Scientist: The target is an integrase catalytic domain-containing protein from Vibrionales. Its site consists mostly of strands, with adjoining loops and a little helix. The binder is an antibody Fv.

Target: MLRTIGVIFVSVMLNGCQTSPVESNWLADYRATVISSQLPQELGSVTLVDAKSKANIVTLIFVKKKTLDMDSLIEQVAVSFCDNTEIRLLLESGISYRIITLGKNKIVENLNVISLTQCPH

Starting binder: VH: QVQLQESGPGLVKPSQTLSLTCSFSGFLFNDRYQVAGWIRQPSGKGLEWLAHIVVNGSANYNPSLKSRLTISKDTSKNQVSLKITSVTAADTAVYFCARSYADKPKDASWGQGTLVTVSS VL: DIQMTQSTSSLSASVGDRVTITCRASQSVSVHLNWYQQKPGKAVKLLIYWASQLASGVPSRFSGSGSGTDYTLTISSLQQEDFATYFCQQDYFMPYTFGQGTKLEIK

Predicted structure:
């Protein structure tokens, strides 16, 4: 599913009529919709509970189950995104991820952004 | 109508502690996504973000000033406060409070600012 | 810290003109870029968030664009009330940082 979205962007010329950067907003909306259909997702010490989009930004909302080293966790997530072929293509198309982490009272505790600039190459 | 109102001493002597309060009206500081913070502007200069706080009391500070700053909230008074210790003339500025939302900043609101002068 | 640079410190234009104000970040902020309007003695007003999204209650003559390190604010038909200083600000990494401002003077 994610690979299909990446292929569609590469195949823009197949449409025959090019409309400009509206396609990247549409891709962020589609990505958030796909993620939302699979929620909630348990991811070890965090649960992904929501996914939204606006412009080229996909907002992911996590609930943490315990106190975590968020700097280290966000670094690991960024590496994983950069190494995942489908997600990397989304980052390269201009999508960024706004990561909201809620504490055990479900009140925001952390806000982080992951984009192509955090990829080593 | 959402309003934020800064309140402060106007004049503070060097080495004293500057205390500022932001009072909210038209909303309560109780939403899981709300972020309230302080920004200052020295005369003729740019804006400098100082700190922010969320509803459970978790706070973040500008590292260049962190050792002198404390942000706090008082939910019963619907207020957020900032203290700056050991002030110098460099702390003379207009101080603004602001409230935004972590998931959707379109509704960010600022106060009108309050001038604080540090004078020997 | 991410430095935000507005290369033009002041700009003169006439009512009805199209005005463009630029902002450059020292590293990519991936559209996590906001624009504010400041008038003396008034609350600072958010105009644009996430590079291109219009904030609540802001007239449609304001628009934003850009990505990566380079961003612009455009006023499509300048009005007399648009005399102000305009700041960009990144909310990508703490500490959040602001551009030095561009003062817009109306002839």
């Amino acid at each position: 599913m994610l690979r299909t979205i990446g292929v569609i962007f590469v195949s823009v010329m197949l449409n025959g009529c090019q409309t400009s950067p509206v396609e990247s907003n549409w891709l962020a909306d589609y990505r958030a919709t796909v993620i939302s259909s699979q929620l909630p997702q348990e991811l070890g010490s965090v649960t992904l509970v929501d996914a939204k989009s606006k412009a080229n930004i996909v907002t992911l909302i996590f609930v943490k189950k315990k106190t975590l080293d968020m700097d280290s966790l966000i670094e690991q997530v960024a590496v994983s995104f950069c190494d995942n072929t489908e997600i990397r293509l989304l980052l390269e198309s201009g999508i960024s991820y706004r990561i909201i982490t809620l504490g055990k009272n479900k009140i925001v505790e952390n806000l982080n952004v992951i984009s192509l600039t955090q990829c080593p190459h | 109508q959402v309003q934020l109102q800064e309140s402060g001493p106007g004049l503070v002597k060097p080495s004293q502690t500057l205390s500022l309060t932001c009072s909210f009206s038209g909303f309560l500081f109780n939403d899981r996504y709300q972020v309230a913070g302080w920004i200052r502007q020295p005369s003729g200069k740019g804006l400098e973000w100082l700190a922010h706080i969320v509803v459970n009391g978790s706070a973040n500070y500008n590292p260049s000033l962190k050792s002198r700053l404390t942000i706090s909230k008082d939910t019963s008074k619907n207020q957020v406060s900032l203290k700056i210790t050991s002030v110098t003339a460099a702390d003379t500025a207009v101080y603004f409070c602001a409230r935004s939302y972590a998931d959707k900043p379109k509704d960010a609101s600022w106060g009108q600012g309050t001038l604080v002068t540090v004078s020997s | 810290d991410i430095q935000m640079t507005q290369s033009t410190s002041s700009l003169s234009a006439s009512v009805g003109d199209r005005v463009t104000i630029t902002c450059r970040a020292s590293q990519s902020v991936s559209v996590h870029l906001n624009w504010y309007q400041q008038k003396p003695g008034k609350a600072v007003k958010l105009l644009i968030y996430w590079a291109s999204q219009l904030a609540s209650g802001v007239p449609s003559r304001f628009s934003g664009s850009g990505s990566g390190t380079d961003y612009t604010l455009t006023i499509s038909s300048l009005q007399q009330e648009d005399f102000a200083t305009y700041f960009c600000q990144q909310d990508y990494f703490m500490p959040y940082t602001f551009g030095q401002g561009t003062k817009l003077e109306i002839k």

Colleague: Binder residues are marked HC for heavy chain or LC for light chain, numbered sequentially along each; unmarked residues are the target's. All structures and outcomes here come from computation, not from an assay.

Scientist: Imagine replacing W with I at LC position 50. How does affinity compare with the start?

Colleague: It is predicted to be lower. LC W50, in CDR-L2, lies against K54, I57 and R98, while the isoleucine candidate has no reliable pose. A broad ring probably covers those long side chains better than a small branched group.

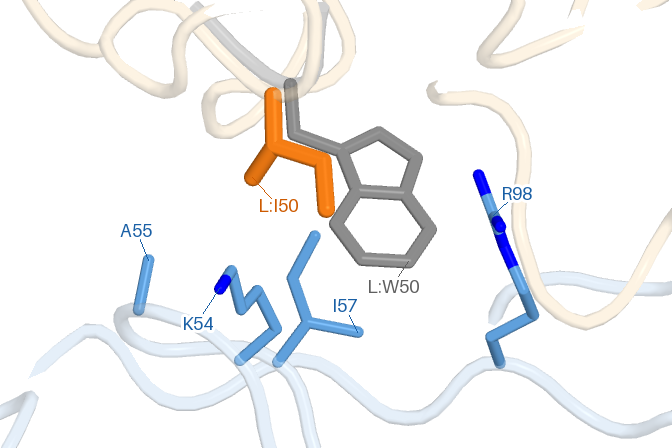
W to I at LC position 50, with the old side chain gray, the new one orange, and target K54, A55, I57 and R98 blue. Only one of the repeated predictions is pictured each time, with dashes for its possible hydrogen bonds; the text goes by what most predictions agree on, which may be fewer bonds.

Scientist: Is R to W at HC position 32 likely to strengthen binding?

Colleague: No, it is predicted to weaken it. HC R32, in CDR-H1, rests on K106 and I107 and forms a backbone-to-backbone hydrogen bond with V108. With tryptophan, the complex is uncertain. A rigid ring may fit this target loop less easily than flexible arginine.

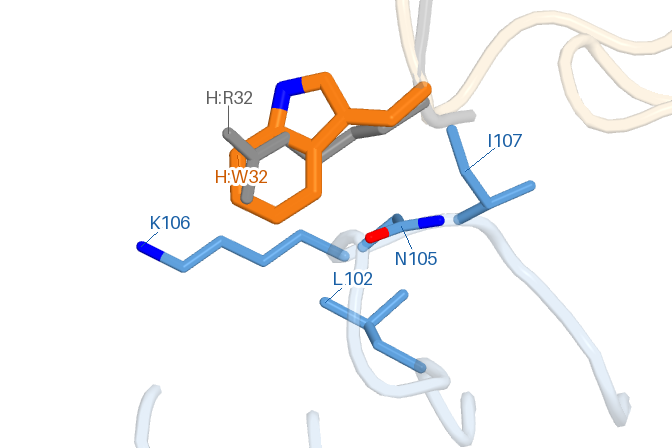
R to W at HC position 32, beside target K106 and I107.

Scientist: Does H to P at LC position 32 make a stronger binder or a weaker one?

Colleague: A weaker one, in the prediction. LC H32, in CDR-L1, contacts I57, R98 and V113 and hydrogen-bonds to S96. Proline yields no dependable pose, plausibly because it lacks a hydrogen-bonding side chain and constrains the loop.

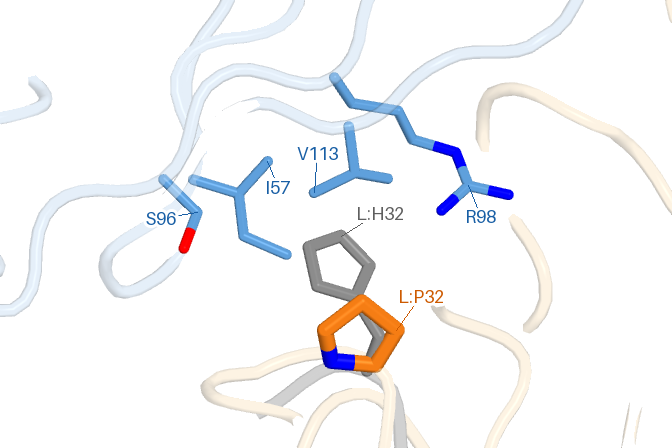
H to P at LC position 32, among target I57, S96, R98 and V113.

Scientist: Judge Y to F at HC position 33: does binding drop?

Colleague: Yes, predicted binding drops. HC Y33, in CDR-H1, sits on the hydrophobic patch of I61, I100 and L102. This candidate cannot be placed confidently, although phenylalanine lacks only the hydroxyl. The contacts don't explain the loss.

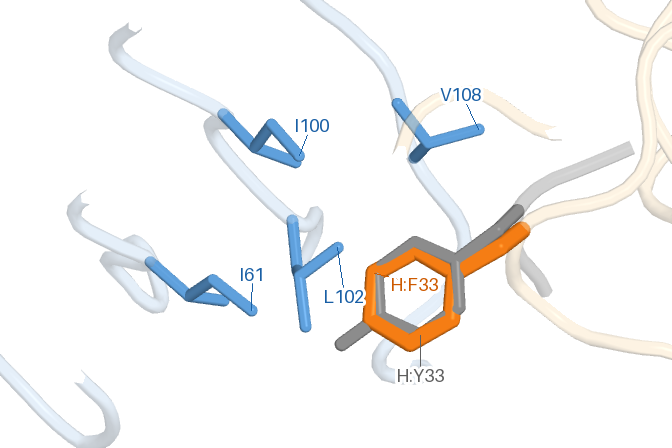
Y to F at HC position 33, near target I61, I100, L102 and V108.

Scientist: Suppose only V to G at LC position 31 differs. How does affinity compare?

Colleague: Predicted affinity is far higher, and this becomes the working design. LC V31 leans on I57, whereas glycine only grazes N56 and I57. However, its CDR-L1 neighbor LC S30 gains a backbone hydrogen bond to N56. Removing the branched side chain may let the loop settle into that bond.

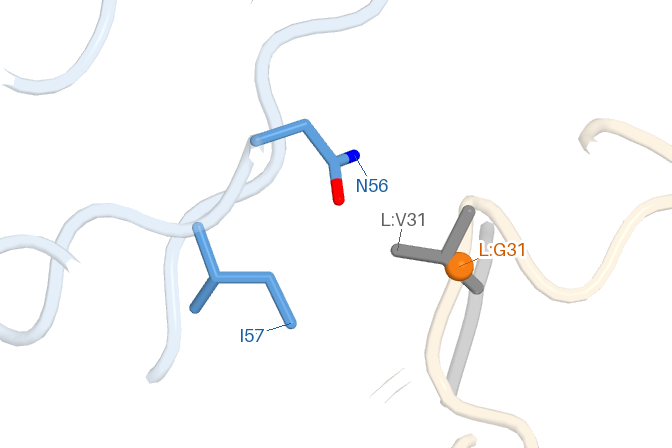
V to G at LC position 31, beside target N56 and I57.

Scientist: Is H to F at LC position 32 likely to strengthen binding?

Colleague: No, modelled binding is far weaker than the working design's, with no trustworthy pose. Phenylalanine offers a ring for I57, R98 and V113 but cannot reproduce histidine's hydrogen bond to S96, suggesting that a ring alone is insufficient.

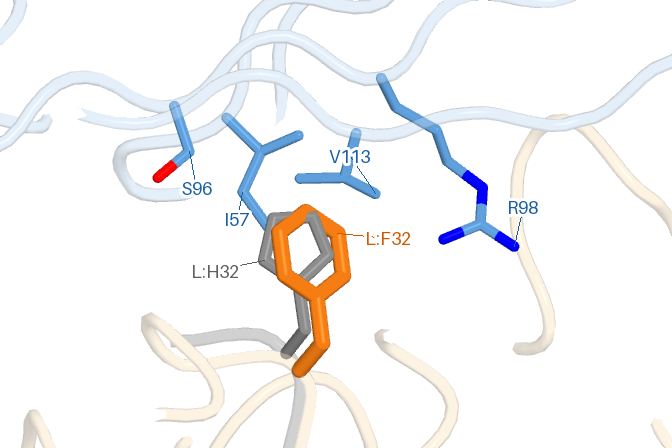
H to F at LC position 32, with target I57, S96, R98 and V113.

Scientist: And H to Y at LC position 32: stronger or weaker?

Colleague: Far weaker, as computed, again without a reliable pose. Tyrosine can hydrogen-bond, but its hydroxyl reaches farther than histidine's nitrogens. The space by S96 seems to need a compact polar ring.

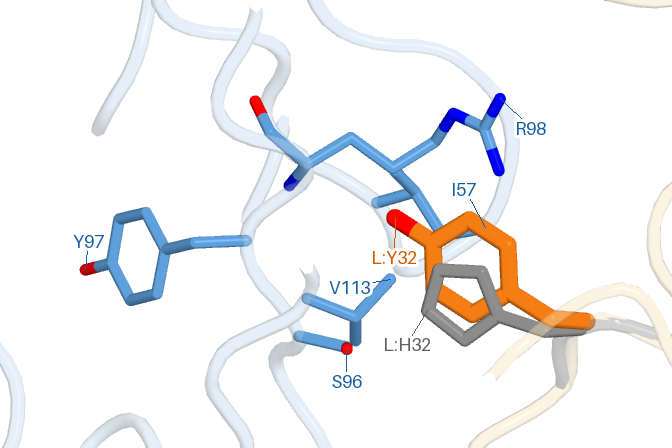
H to Y at LC position 32, laid onto the earlier design's pose, with target I57, S96, R98 and V113.

Scientist: Take V to F at HC position 54. Does binding drop?

Colleague: No, predicted binding climbs, and the replacement is kept. In CDR-H2, valine contacts V108, while phenylalanine also reaches E109. HC Y33 gains packing against V108, HC S58 gains packing against E109, and HC N56 trades its E109 hydrogen bond for packing. Broader coverage probably outweighs that lost bond.

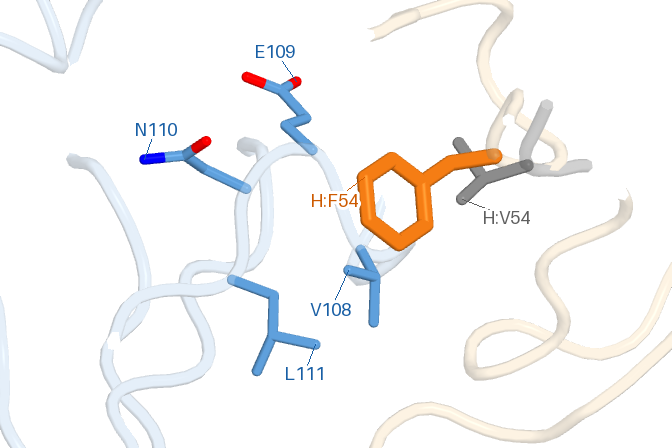
V to F at HC position 54, alongside target V108, E109, N110 and L111.

Scientist: Picture the working design with Y to N at LC position 92. What happens to affinity?

Colleague: It is expected to be comparable, so tyrosine stays. LC Y92, in CDR-L3, lies against V113 and S115 and hydrogen-bonds to S115 and T117. Asparagine instead hydrogen-bonds to Q118 in the helix, including a backbone bond, which may compensate.

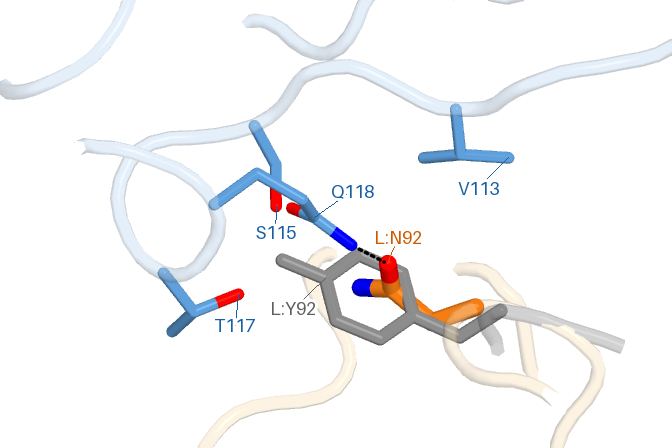
Y to N at LC position 92, with target V113, S115, T117 and Q118.

Scientist: Should D to T at LC position 91 strengthen binding?

Colleague: No, it is predicted to be neutral and isn't kept. LC D91, in CDR-L3, forms a salt bridge with R98, whereas threonine merely brushes V113. That charge pair may contribute little overall.

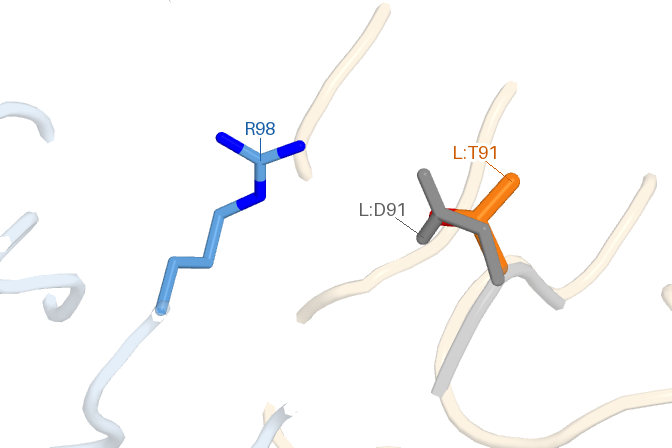
D to T at LC position 91, near target R98.

Scientist: Which describes Y to F at LC position 92, stronger or weaker?

Colleague: Neither; modelled binding is equivalent, and tyrosine remains. Phenylalanine preserves the packing against V113 and S115 without the hydrogen bonds, and LC H32 loses its packing against S96. Tyrosine's hydrogen bonds appear dispensable.

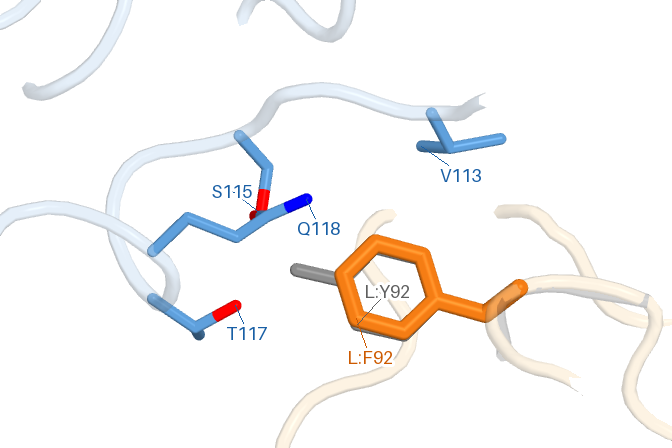
Y to F at LC position 92, with target V113, S115, T117 and Q118.

Scientist: Judge P to L at HC position 105: does binding fall?

Colleague: No, predicted binding holds steady, so proline stays. At this CDR-H3 position either residue only skims R98, probably leaving little to gain or lose.

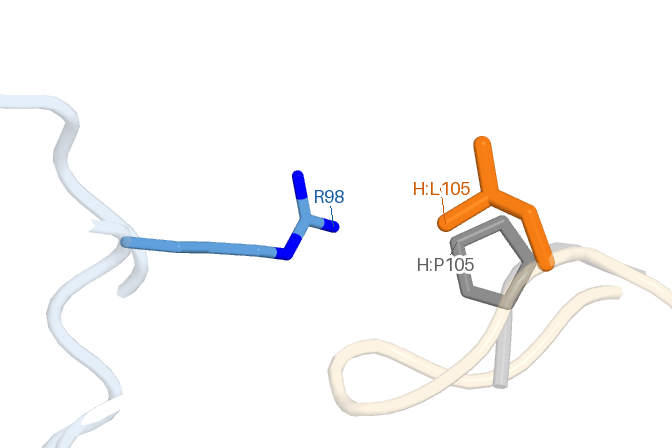
P to L at HC position 105, near target R98.

Scientist: Imagine N to S at HC position 56. How does affinity compare?

Colleague: Computed affinity is higher, and serine joins the working design. In CDR-H2, asparagine rests against I107 and E109. Serine keeps the I107 contact, gives up E109 and hydrogen-bonds to the backbone of V108. Its shorter side chain may suit that backbone well enough to outweigh LC H32 losing its packing against S96.

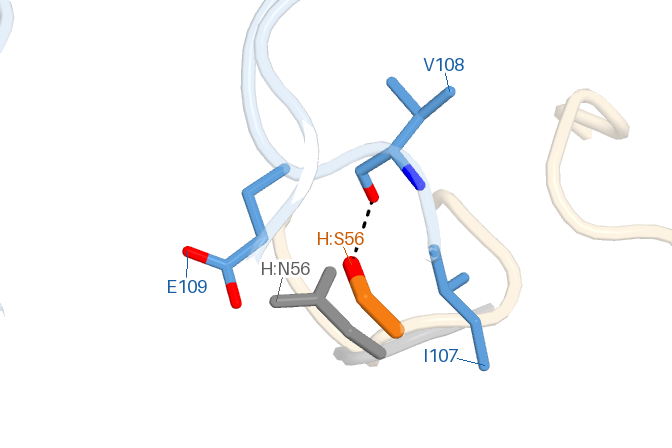
N to S at HC position 56, beside target I107, V108 and E109.

Scientist: On this background, is Y to F at HC position 33 likely to strengthen binding?

Colleague: No, the prediction is neutral, and tyrosine is retained. Both rings contact I61, I100 and V108, so the hydroxyl seems unnecessary here. Since the same replacement is unfavorable in the starting design, its effect apparently depends on the surrounding interface.

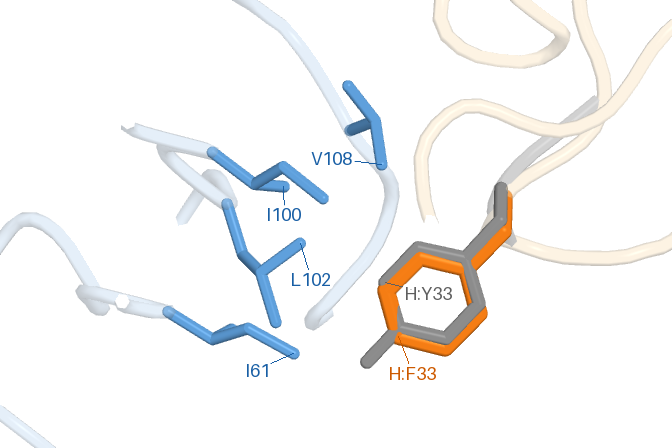
Y to F at HC position 33, with target I61, I100, L102 and V108.

Scientist: Does F to Y at LC position 93 give a stronger or weaker binder?

Colleague: Neither; it is expected to bind equivalently, so phenylalanine stays. LC F93, in CDR-L3, touches Q118, while tyrosine makes no consistent target contact. That packing probably matters little.

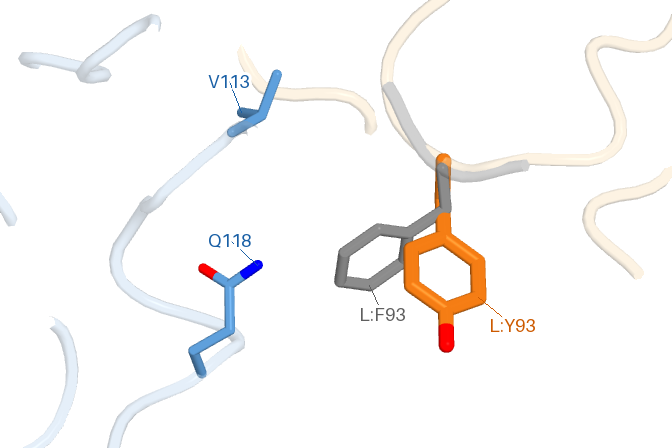
F to Y at LC position 93, near target V113 and Q118.

Scientist: Which candidate ranks best overall?

Colleague: The one combining V to G at LC position 31, V to F at HC position 54 and N to S at HC position 56. It is predicted to bind far better than the start, with a confidently modelled interface.

Its sequence: VH: QVQLQESGPGLVKPSQTLSLTCSFSGFLFNDRYQVAGWIRQPSGKGLEWLAHIFVSGSANYNPSLKSRLTISKDTSKNQVSLKITSVTAADTAVYFCARSYADKPKDASWGQGTLVTVSS VL: DIQMTQSTSSLSASVGDRVTITCRASQSVSGHLNWYQQKPGKAVKLLIYWASQLASGVPSRFSGSGSGTDYTLTISSLQQEDFATYFCQQDYFMPYTFGQGTKLEIK

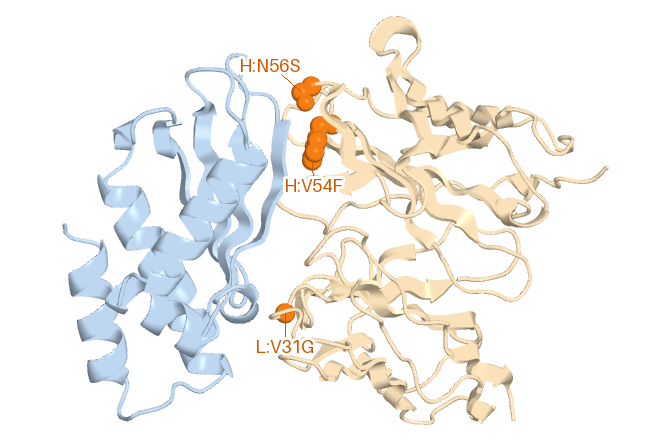
The whole final complex, with the target pale blue, the binder pale orange and side chains differing from the start as orange spheres.

Scientist: So what does this target want from a binder?

Colleague: Along I107, V108 and E109, the predictions favor an aromatic ring at HC position 54, a small hydrogen-bonding side chain at HC position 56, and arginine over tryptophan at HC position 32. The I61 and I100 patch suits a ring at HC position 33, with tyrosine the safer choice across backgrounds.

Around I57, they favor glycine at LC position 31, broad tryptophan at LC position 50, and histidine at LC position 32 to reach S96. LC positions 91 to 93 and HC position 105 tolerate the replacements considered, without gain. The predictions argue against valine at LC position 31, isoleucine at LC position 50, and proline or, especially, larger aromatic rings at LC position 32.